# Fitting an antibody to a RelE/ParE toxin

The surface this antibody covered was mostly helical, mixing charged side chains with aromatic ones and taking in a little strand and loop. It belonged to a RelE/ParE family toxin from a type II toxin-antitoxin system of Jiella.

Target sequence: MDVVFLPRALADLGWFRRYYEQIFPDGALKARLQFEKTHQTLRDHPFAGRQAEENTREIVLGRTPFMFVYVVRNDRVEIIRVWDQRAGRSEDWP

Starting antibody Fv: VH: EVQLVQSGAEVKKPGASVKVSCKASGFDDGIALFHWVRQRPGQGLEWIGWIDPDYRGKMFDPKFQGKARITVDASISTAYLELSRLRSDDTAVYYCSRFSLLYWGQGTLVTVSS VL: AVVMTQTPLSLPVTLGQPASISCKSSQSLQFRDGYNFLNWFQQRPGQSPKRLIYLASKRDSGVPDRFSGSGSGTDFTLKISRVEAEDLGVYYCWQDFTGLFTFGQGTKLEIK

This is the structural model for those sequences.
């Protein structure tokens, strides 16, 4: 099943990359590997993430603070957020 | 040695397109974005956009939306900036950059004149 | 879009004297844990830009310690403790806090 990033998640990707470019560069390689693994997991197993509110699902990028928030459509997985789990706020990060 | 090497200068007529390349070498398994930055003659720096080399996610400054197209060929570690429907005010040096603009290419002068 | 305003736009200097450049953003660049996503760049005549400072105050490797960055939120400063001839050029601030990144207008550092 195809996995696509919606516009808000594309901005979150920019933050995910910048976090590992500036704040925690030592974790960058492992974070990339976890991102790729989780992306592939959603291609193969769209329902692998836990069910959350409003028909969304969540899957943690293992050993990172980040998760995908996504929706399963008939023909694809739509990632709506790449979310930092430590943020419990109503405002987006950059 | 970390390097970003850009393609050579281009001279174009109004209405044409141009494609600038940026080859990255010496980066260890980098997850860093490729950025493009413009500098028109005698003016400041303008961020154009970035591309994620793994997933092809992109973000553009609104004034370049529809003007600029950013692509990557990960197999040769090369990013591309394509500018369409060139006008004289697109004359500028175009830079590629990586790691939150830590590393810079040498710049590519694109001249648009009739 | 976040507007970055540098002052002054032109800064005449005497070699050996200090210089200070201000950068103000139209919204806070401060994130949790106190990180401020503000960078400073130097561009010498005829050269590509070079990053000097990231996260408002951290010097990149190889940047002389006469350069320092400070500030938080919306107000940031780049200081040069003693200007040398190789410091002449244009200095830019740049925010990479939001998804749409923006440069300041630049400050030209030139001999009086």
């Amino acid at each position: 099943m195809d996995v696509v990033f919606l516009p808000r998640a594309l901005a979150d990707l920019g933050w995910f990359r910048r976090y590992y470019e500036q704040i925690f560069p030592d974790g960058a390689l492992k974070a990339r590997l976890q991102f790729e693994k989780t992306h592939q997991t959603l291609r193969d197993h769209p329902f692998a993430g836990r069910q959350a509110e409003e028909n969304t699902r969540e899957i943690v990028l293992g050993r990172t603070p980040f998760m995908f928030v996504y929706v399963v459509r008939n023909d694809r997985v739509e990632i709506i957020r790449v979310w930092d789990q430590r943020a419990g706020r109503s405002e987006d990060w950059p | 040695e970390v390097q970003l090497v850009q393609s050579g200068a281009e001279v174009k007529k109004p209405g044409a397109s141009v494609k600038v390349s940026c080859k990255a070498s010496g980066f260890d398994d980098g997850i860093a974005l490729f950025h493009w930055v413009r500098q028109r003659p005698g003016q400041g720096l303008e961020w154009i956009g970035w591309i994620d080399p793994d997933y092809r996610g992109k973000m553009f400054d609104p004034k370049f939306q529809g003007k600029a197209r950013i692509t990557v060929d990960a197999s040769i570690s090369t990013a591309y900036l394509e500018l369409s429907r060139l006008r004289s005010d697109d004359t500028a040096v175009y830079y590629c950059s990586r790691f939150s603009l830590l590393y810079w290419g040498q710049g590519t002068l694109v001249t648009v004149s009739s | 879009a976040v507007v970055m305003t540098q002052t002054p736009l032109s800064l005449p200097v005497t070699l050996g004297q200090p210089a200070s450049i201000s950068c103000k953003s139209s919204q806070s660049l401060q994130f949790r844990d106190g990180y401020n996503f503000l960078n400073w760049f130097q561009q010498r005549p005829g050269q590509s830009p070079k990053r000097l400072i990231y996260l408002a105050s951290k010097r990149d490797s190889g940047v002389p310690d006469r350069f320092s960055g400070s500030g938080s939120g919306t107000d940031f400063t780049l200081k040069i403790s003693r200007v040398e001839a190789e410091d002449l050029g244009v200095y830019y601030c740049w925010q990479d806090f939001t998804g749409l990144f923006t440069f300041g207008q630049g400050t030209k550092l030139e001999i009086k």

All structures and binding effects here came from computation, not measurement. Numbering runs sequentially along each chain. Antibody residues are labelled heavy or light, and the rest are the target's.

At the start, the heavy chain gathered around target Arg17, Glu21 and Arg32, while the light chain covered Trp15, Arg18 and Ile23. Both reached Gln22. Each mutant was built on the running best, initially this starting design.

## 1. Heavy D54N and light F97W

This mutant was predicted to be a far worse binder than the running best. Heavy Asp54 had formed salt bridges with target Arg17 and Arg32, while light Phe97 had rested against Pro94. Lost charge or added bulk could have hurt, but the mutant had no reliable pose to inspect.

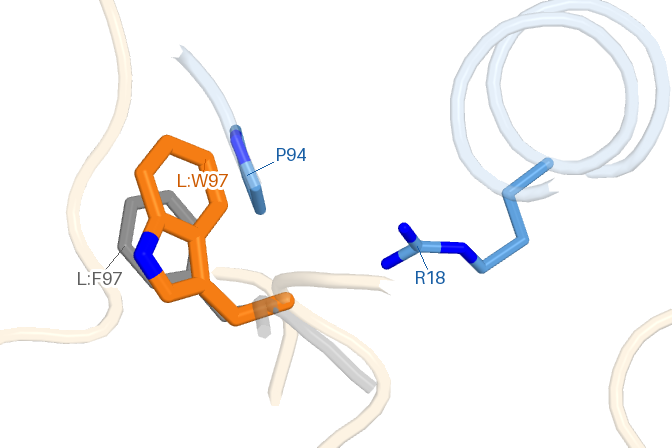
Light F97W near target Arg18 and Pro94, overlaid on the earlier pose, with the old side chain gray, the new one orange and target residues blue. The close-ups each come from a single predicted structure, whose polar contacts are dashed; the description keeps to bonds found in a majority of the models.

## 2. Light R32F and light T98I

Together, these edits made predicted binding weaker. Light Arg32 had paired with target Asp84, though close to the like charge of Arg86, and light Thr98 had only grazed the target. The mutant could not be placed with confidence, leaving the cause open.

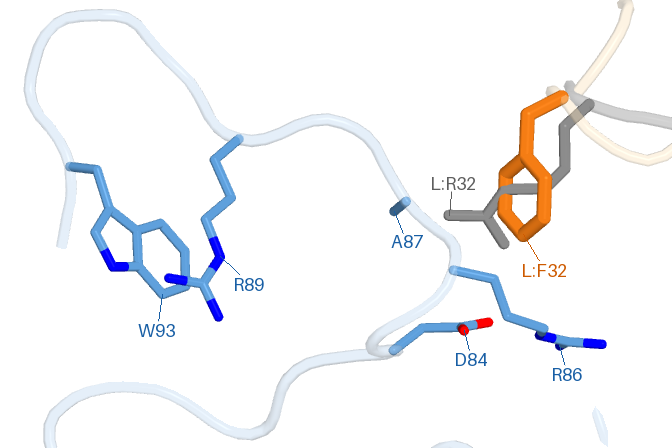
Light R32F with target Asp84, Arg86, Ala87, Arg89 and Trp93.

## 3. Heavy L102K

This mutant was modelled as binding more tightly than the running best, and the edit was kept. Neither leucine nor lysine at this CDR-H3 position touched the target consistently. Elsewhere, light Phe37 gained contact with target Gln22, and light Leu55 with Ile23, so the benefit may have been indirect.

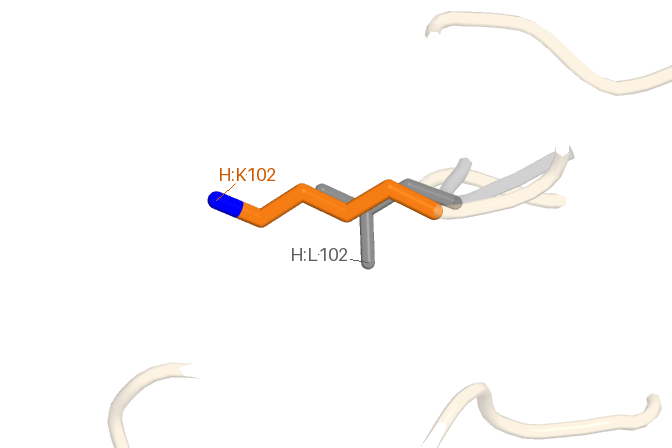
Heavy L102K, with no target residue near enough to draw.

## 4. Heavy G30A and light F101R

With these edits, the antibody's computed hold on the target was far weaker, and no dependable pose emerged. Heavy Gly30 had merely brushed target Arg32, whereas light Phe101 had leaned on Arg18. Placing another arginine beside Arg18 plausibly caused repulsion, although the alanine may also have constrained CDR-H1.

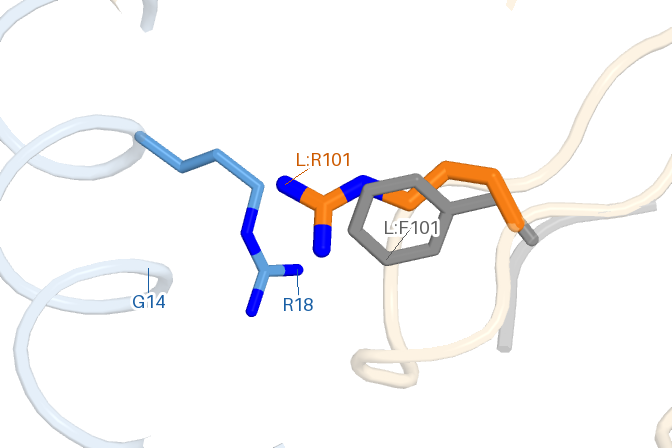
Light F101R, overlaid on the earlier pose, with target Gly14 and Arg18.

## 5. Light D96A

For this mutant, binding probably deteriorated, according to the prediction. In CDR-L3, alanine preserved the backbone hydrogen bond to target Arg18 but lost the aspartate's hydrogen bond to Gln22, suggesting that the polar side chain was useful. Heavy Ile31 also lost contact with target Arg32.

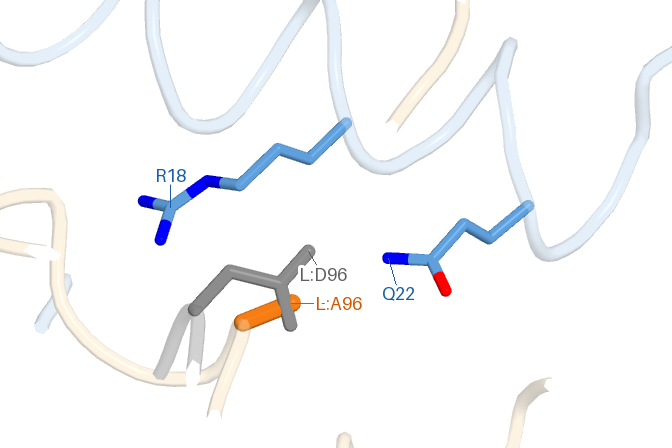
Light D96A with target Arg18 and Gln22.

## 6. Light D96E

The computed verdict on light D96E was reduced binding. Glutamate kept the charge and the hydrogen bonds to target Arg18 and Gln22, but light Phe37 no longer lay against Gln22. Taken with the alanine result, this suggested that the site favored aspartate's length as well as its polarity.

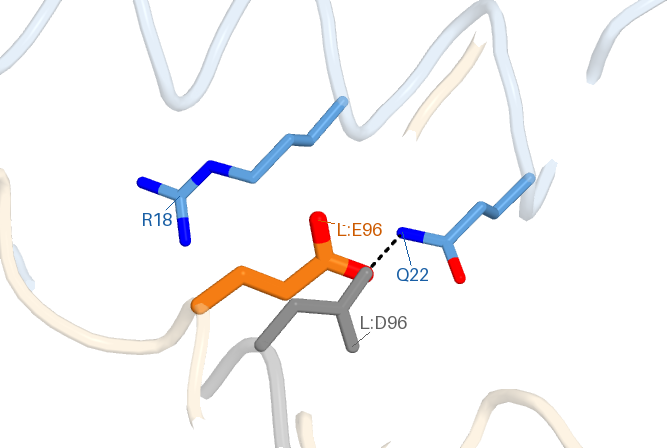
Light D96E with target Arg18 and Gln22.

## 7. Light F31Y and light L55F

This pair gave a far worse predicted binder than the running best. Light Phe31 had touched target Trp15 and Trp93, and light Leu55 had sat against Gln22 and Ile23. Either the new hydroxyl or the bulkier ring might have fitted poorly, and no trustworthy pose was available to distinguish them.

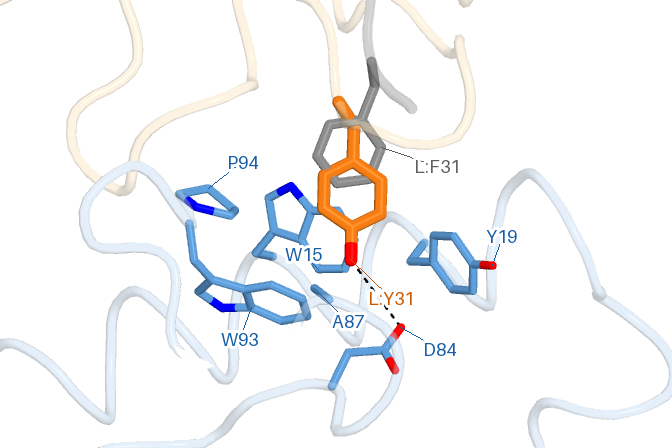
Light F31Y with target Trp15, Tyr19, Asp84 and Trp93 among its neighbors.

## 8. Heavy D29L and light F37W

These edits made predicted binding stronger, and both were carried forward. In CDR-L1, light Trp37 retained the phenylalanine's contacts with target Trp15, Gln22 and Ile23 and also reached Arg18. Heavy Leu29 gave up a backbone hydrogen bond to target Arg32, and light Arg32 lost its salt bridge to Asp84. The broader ring seemed the likelier source of the gain, but neither edit was tested alone.

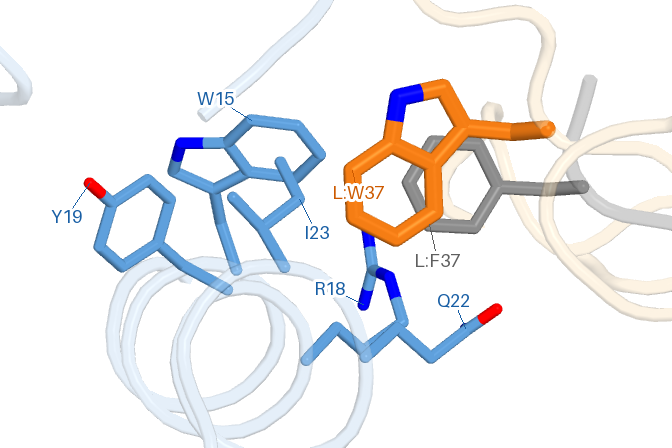
Light F37W with target Trp15, Arg18, Tyr19, Gln22 and Ile23.

## 9. Heavy L33F

This mutant was modelled as binding far less tightly than the running best. Phenylalanine still touched target Arg17 and reached Gly14, but the leucine's backbone hydrogen bond to Glu21 disappeared. Heavy Ala32 lost its packing on Glu21, and heavy Ser100 its backbone bond to it. The ring may have pried CDR-H1 and CDR-H3 away from that glutamate.

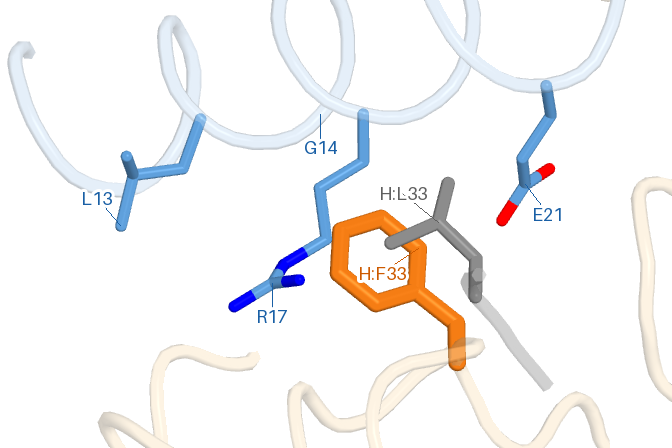
Heavy L33F with target Leu13, Gly14, Arg17 and Glu21.

## 10. Light F97D

In this mutant, the antibody's predicted hold was weaker. An acid near target Arg18 might sound attractive, yet aspartate hardly reached it, and the backbone hydrogen bond made by light Phe97 was lost. Light Trp37 also slipped off target Gln22. The phenylalanine may have helped position the CDR-L3 backbone.

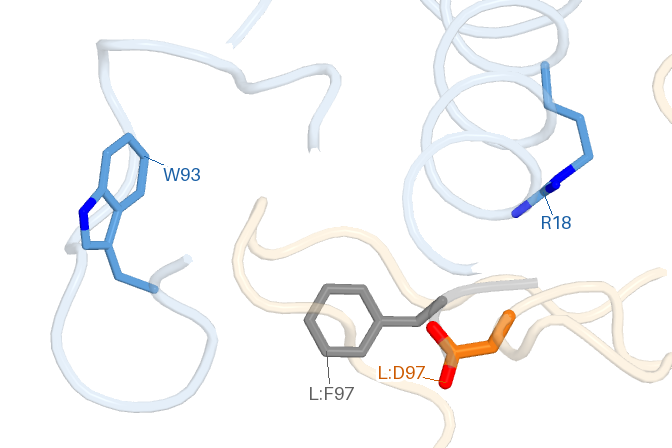
Light F97D with target Arg18 and Trp93.

## 11. Light F101Q

For light F101Q, binding was expected to improve, and the mutant became the running best. Phenylalanine had pressed against target Arg18, whereas glutamine only skimmed it, so the contacts did not explain the gain. An aromatic ring was apparently unnecessary here.

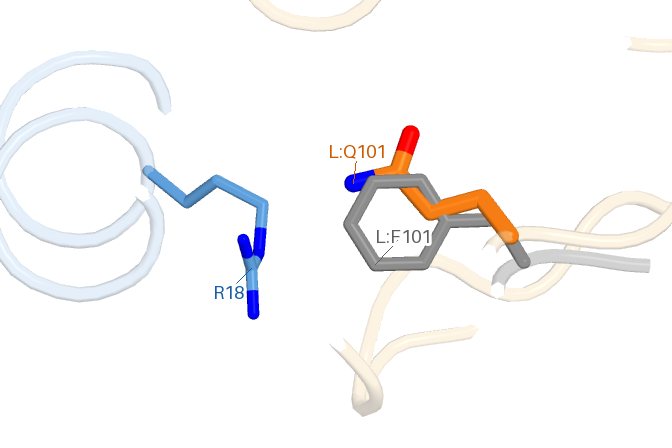
Light F101Q with target Arg18.

## 12. Heavy I31F

The computed verdict on heavy I31F was essentially unchanged binding, and isoleucine stayed. Both side chains touched target Ala28 and Arg32, while only isoleucine reached target Leu29. This CDR-H1 position seemed to tolerate extra bulk without rewarding it.

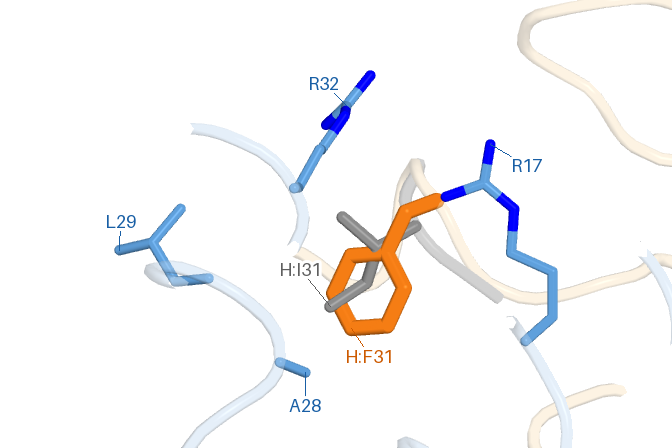
Heavy I31F with target Arg17, Ala28, Leu29 and Arg32.

## 13. Light F31Y and light R32V

This mutant was a better predicted binder than the running best, and both edits were kept. Light Phe31 had rested on target Trp15, Arg86 and Ala87. Tyrosine hydrogen-bonded to Trp15 and Asp84 and packed against both, as well as Tyr19. Light Val32 gave up the arginine's salt bridge to target Glu91 but lay against Arg86 and Ala87 without bringing a positive charge.

Light F31Y had also appeared in mutant 7, so that loss may have come from light L55F or from the tyrosine's different surroundings.

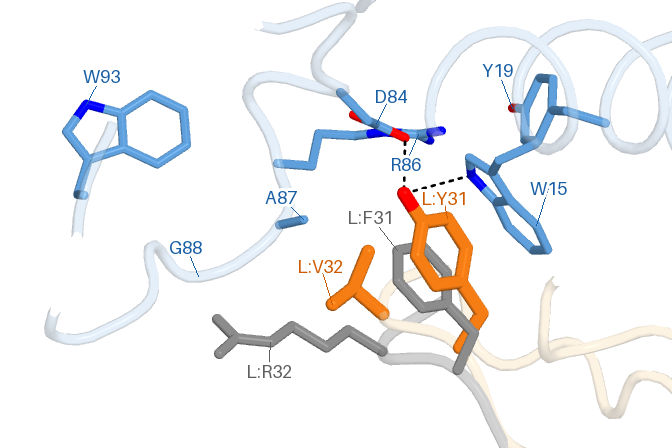
Light F31Y and R32V with target residues including Trp15, Tyr19, Asp84, Arg86 and Ala87.

## 14. Heavy L33R

Heavy L33R made predicted binding far weaker and left the pose uncertain. Leucine had nestled against target Arg17 and Arg18 while its backbone bonded to Glu21. A long, positive side chain probably suited neither the space nor the neighboring charges.

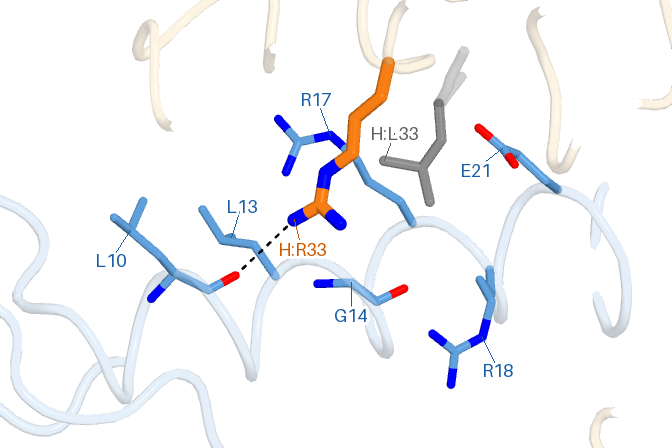
Heavy L33R with target Leu10, Leu13, Gly14, Arg17, Arg18 and Glu21.

## 15. Heavy L29N and heavy G57K

This mutant was computed to bind far less tightly than the running best. Heavy position 29 had no lasting target contact before or after, and heavy Lys57, like the glycine, made only glancing contact near target Leu10. However, heavy Trp50 lost contact with target Gly14, and heavy Asp52 with Leu13. Replacing glycine may have reshaped CDR-H2, though the edits were not separated.

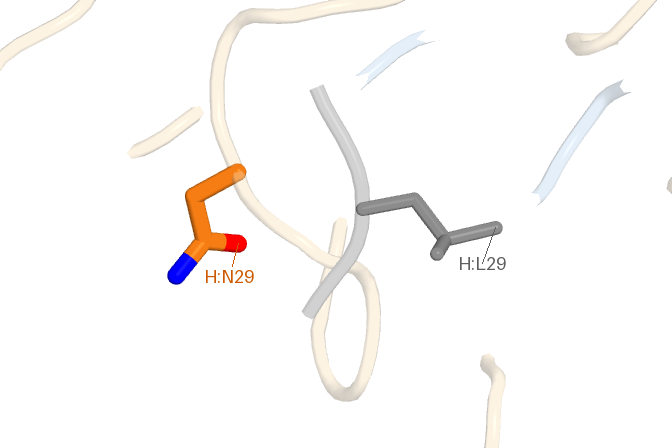
Heavy L29N, with the old binder overlaid on the new pose and no target residue near enough to draw.

## 16. Heavy L33F and light T98I

With this pair, the antibody's modelled hold was far weaker. As in mutant 9, heavy Phe33 touched target Gly14 and Arg17 but lost the backbone bond to Glu21. Light Ile98 traded the threonine's backbone hydrogen bond to target Arg18 for contact with Trp15. Heavy L33F had been very costly alone and could have accounted for much of the drop.

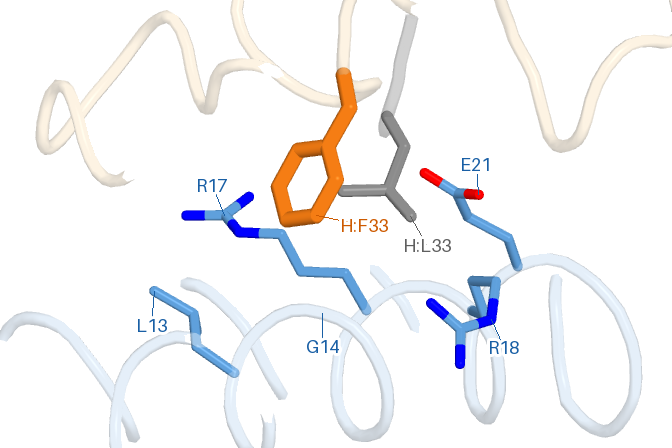
Heavy L33F with target Leu13, Gly14, Arg17, Arg18 and Glu21.

## What this target wanted

The overall best was mutant 13, carrying heavy D29L and L102K with light F31Y, R32V, F37W and F101Q. It was predicted to bind far better than the starting design, with a confidently modelled interface.

Final sequence: VH: EVQLVQSGAEVKKPGASVKVSCKASGFDLGIALFHWVRQRPGQGLEWIGWIDPDYRGKMFDPKFQGKARITVDASISTAYLELSRLRSDDTAVYYCSRFSLKYWGQGTLVTVSS VL: AVVMTQTPLSLPVTLGQPASISCKSSQSLQYVDGYNWLNWFQQRPGQSPKRLIYLASKRDSGVPDRFSGSGSGTDFTLKISRVEAEDLGVYYCWQDFTGLQTFGQGTKLEIK

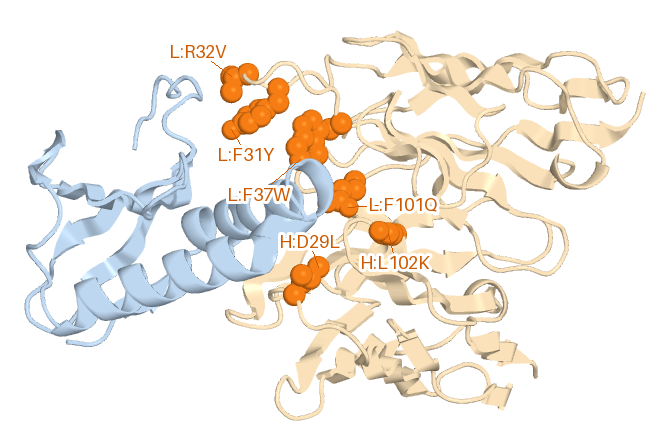
The whole final complex, with the target pale blue, the binder pale orange and side chains that differ from the start as orange spheres.

On the heavy chain, the predictions favored a moderately sized, uncharged leucine at 33, lying against target Arg17 and Arg18 and joining heavy Ser100 in hydrogen bonding to Glu21. Acidic heavy Asp52 and Asp54 paired with target Arg17, the latter also with Arg32, while aromatic heavy Tyr55 covered Phe5, Leu13, Phe35 and His39.

On the light chain, they favored a broad tryptophan at 37 across the helix from target Trp15 to Ile23, and a hydrogen-bonding tyrosine at light 31 beside a small, nonpolar valine at light 32, though all arrived in paired edits. CDR-L3 did best with short, polar light Asp96 facing target Gln22, neutral light Gln101, and the backbone of light Asp96, Phe97 and Thr98 holding target Arg18.

The predictions argued against a ring or a positive charge at heavy 33, trimming or lengthening light Asp96, and an acid at light 97. With less certainty, since these came in pairs, they also disfavored neutralizing heavy Asp54, replacing heavy Gly57, enlarging light Leu55 and placing arginine at light 101.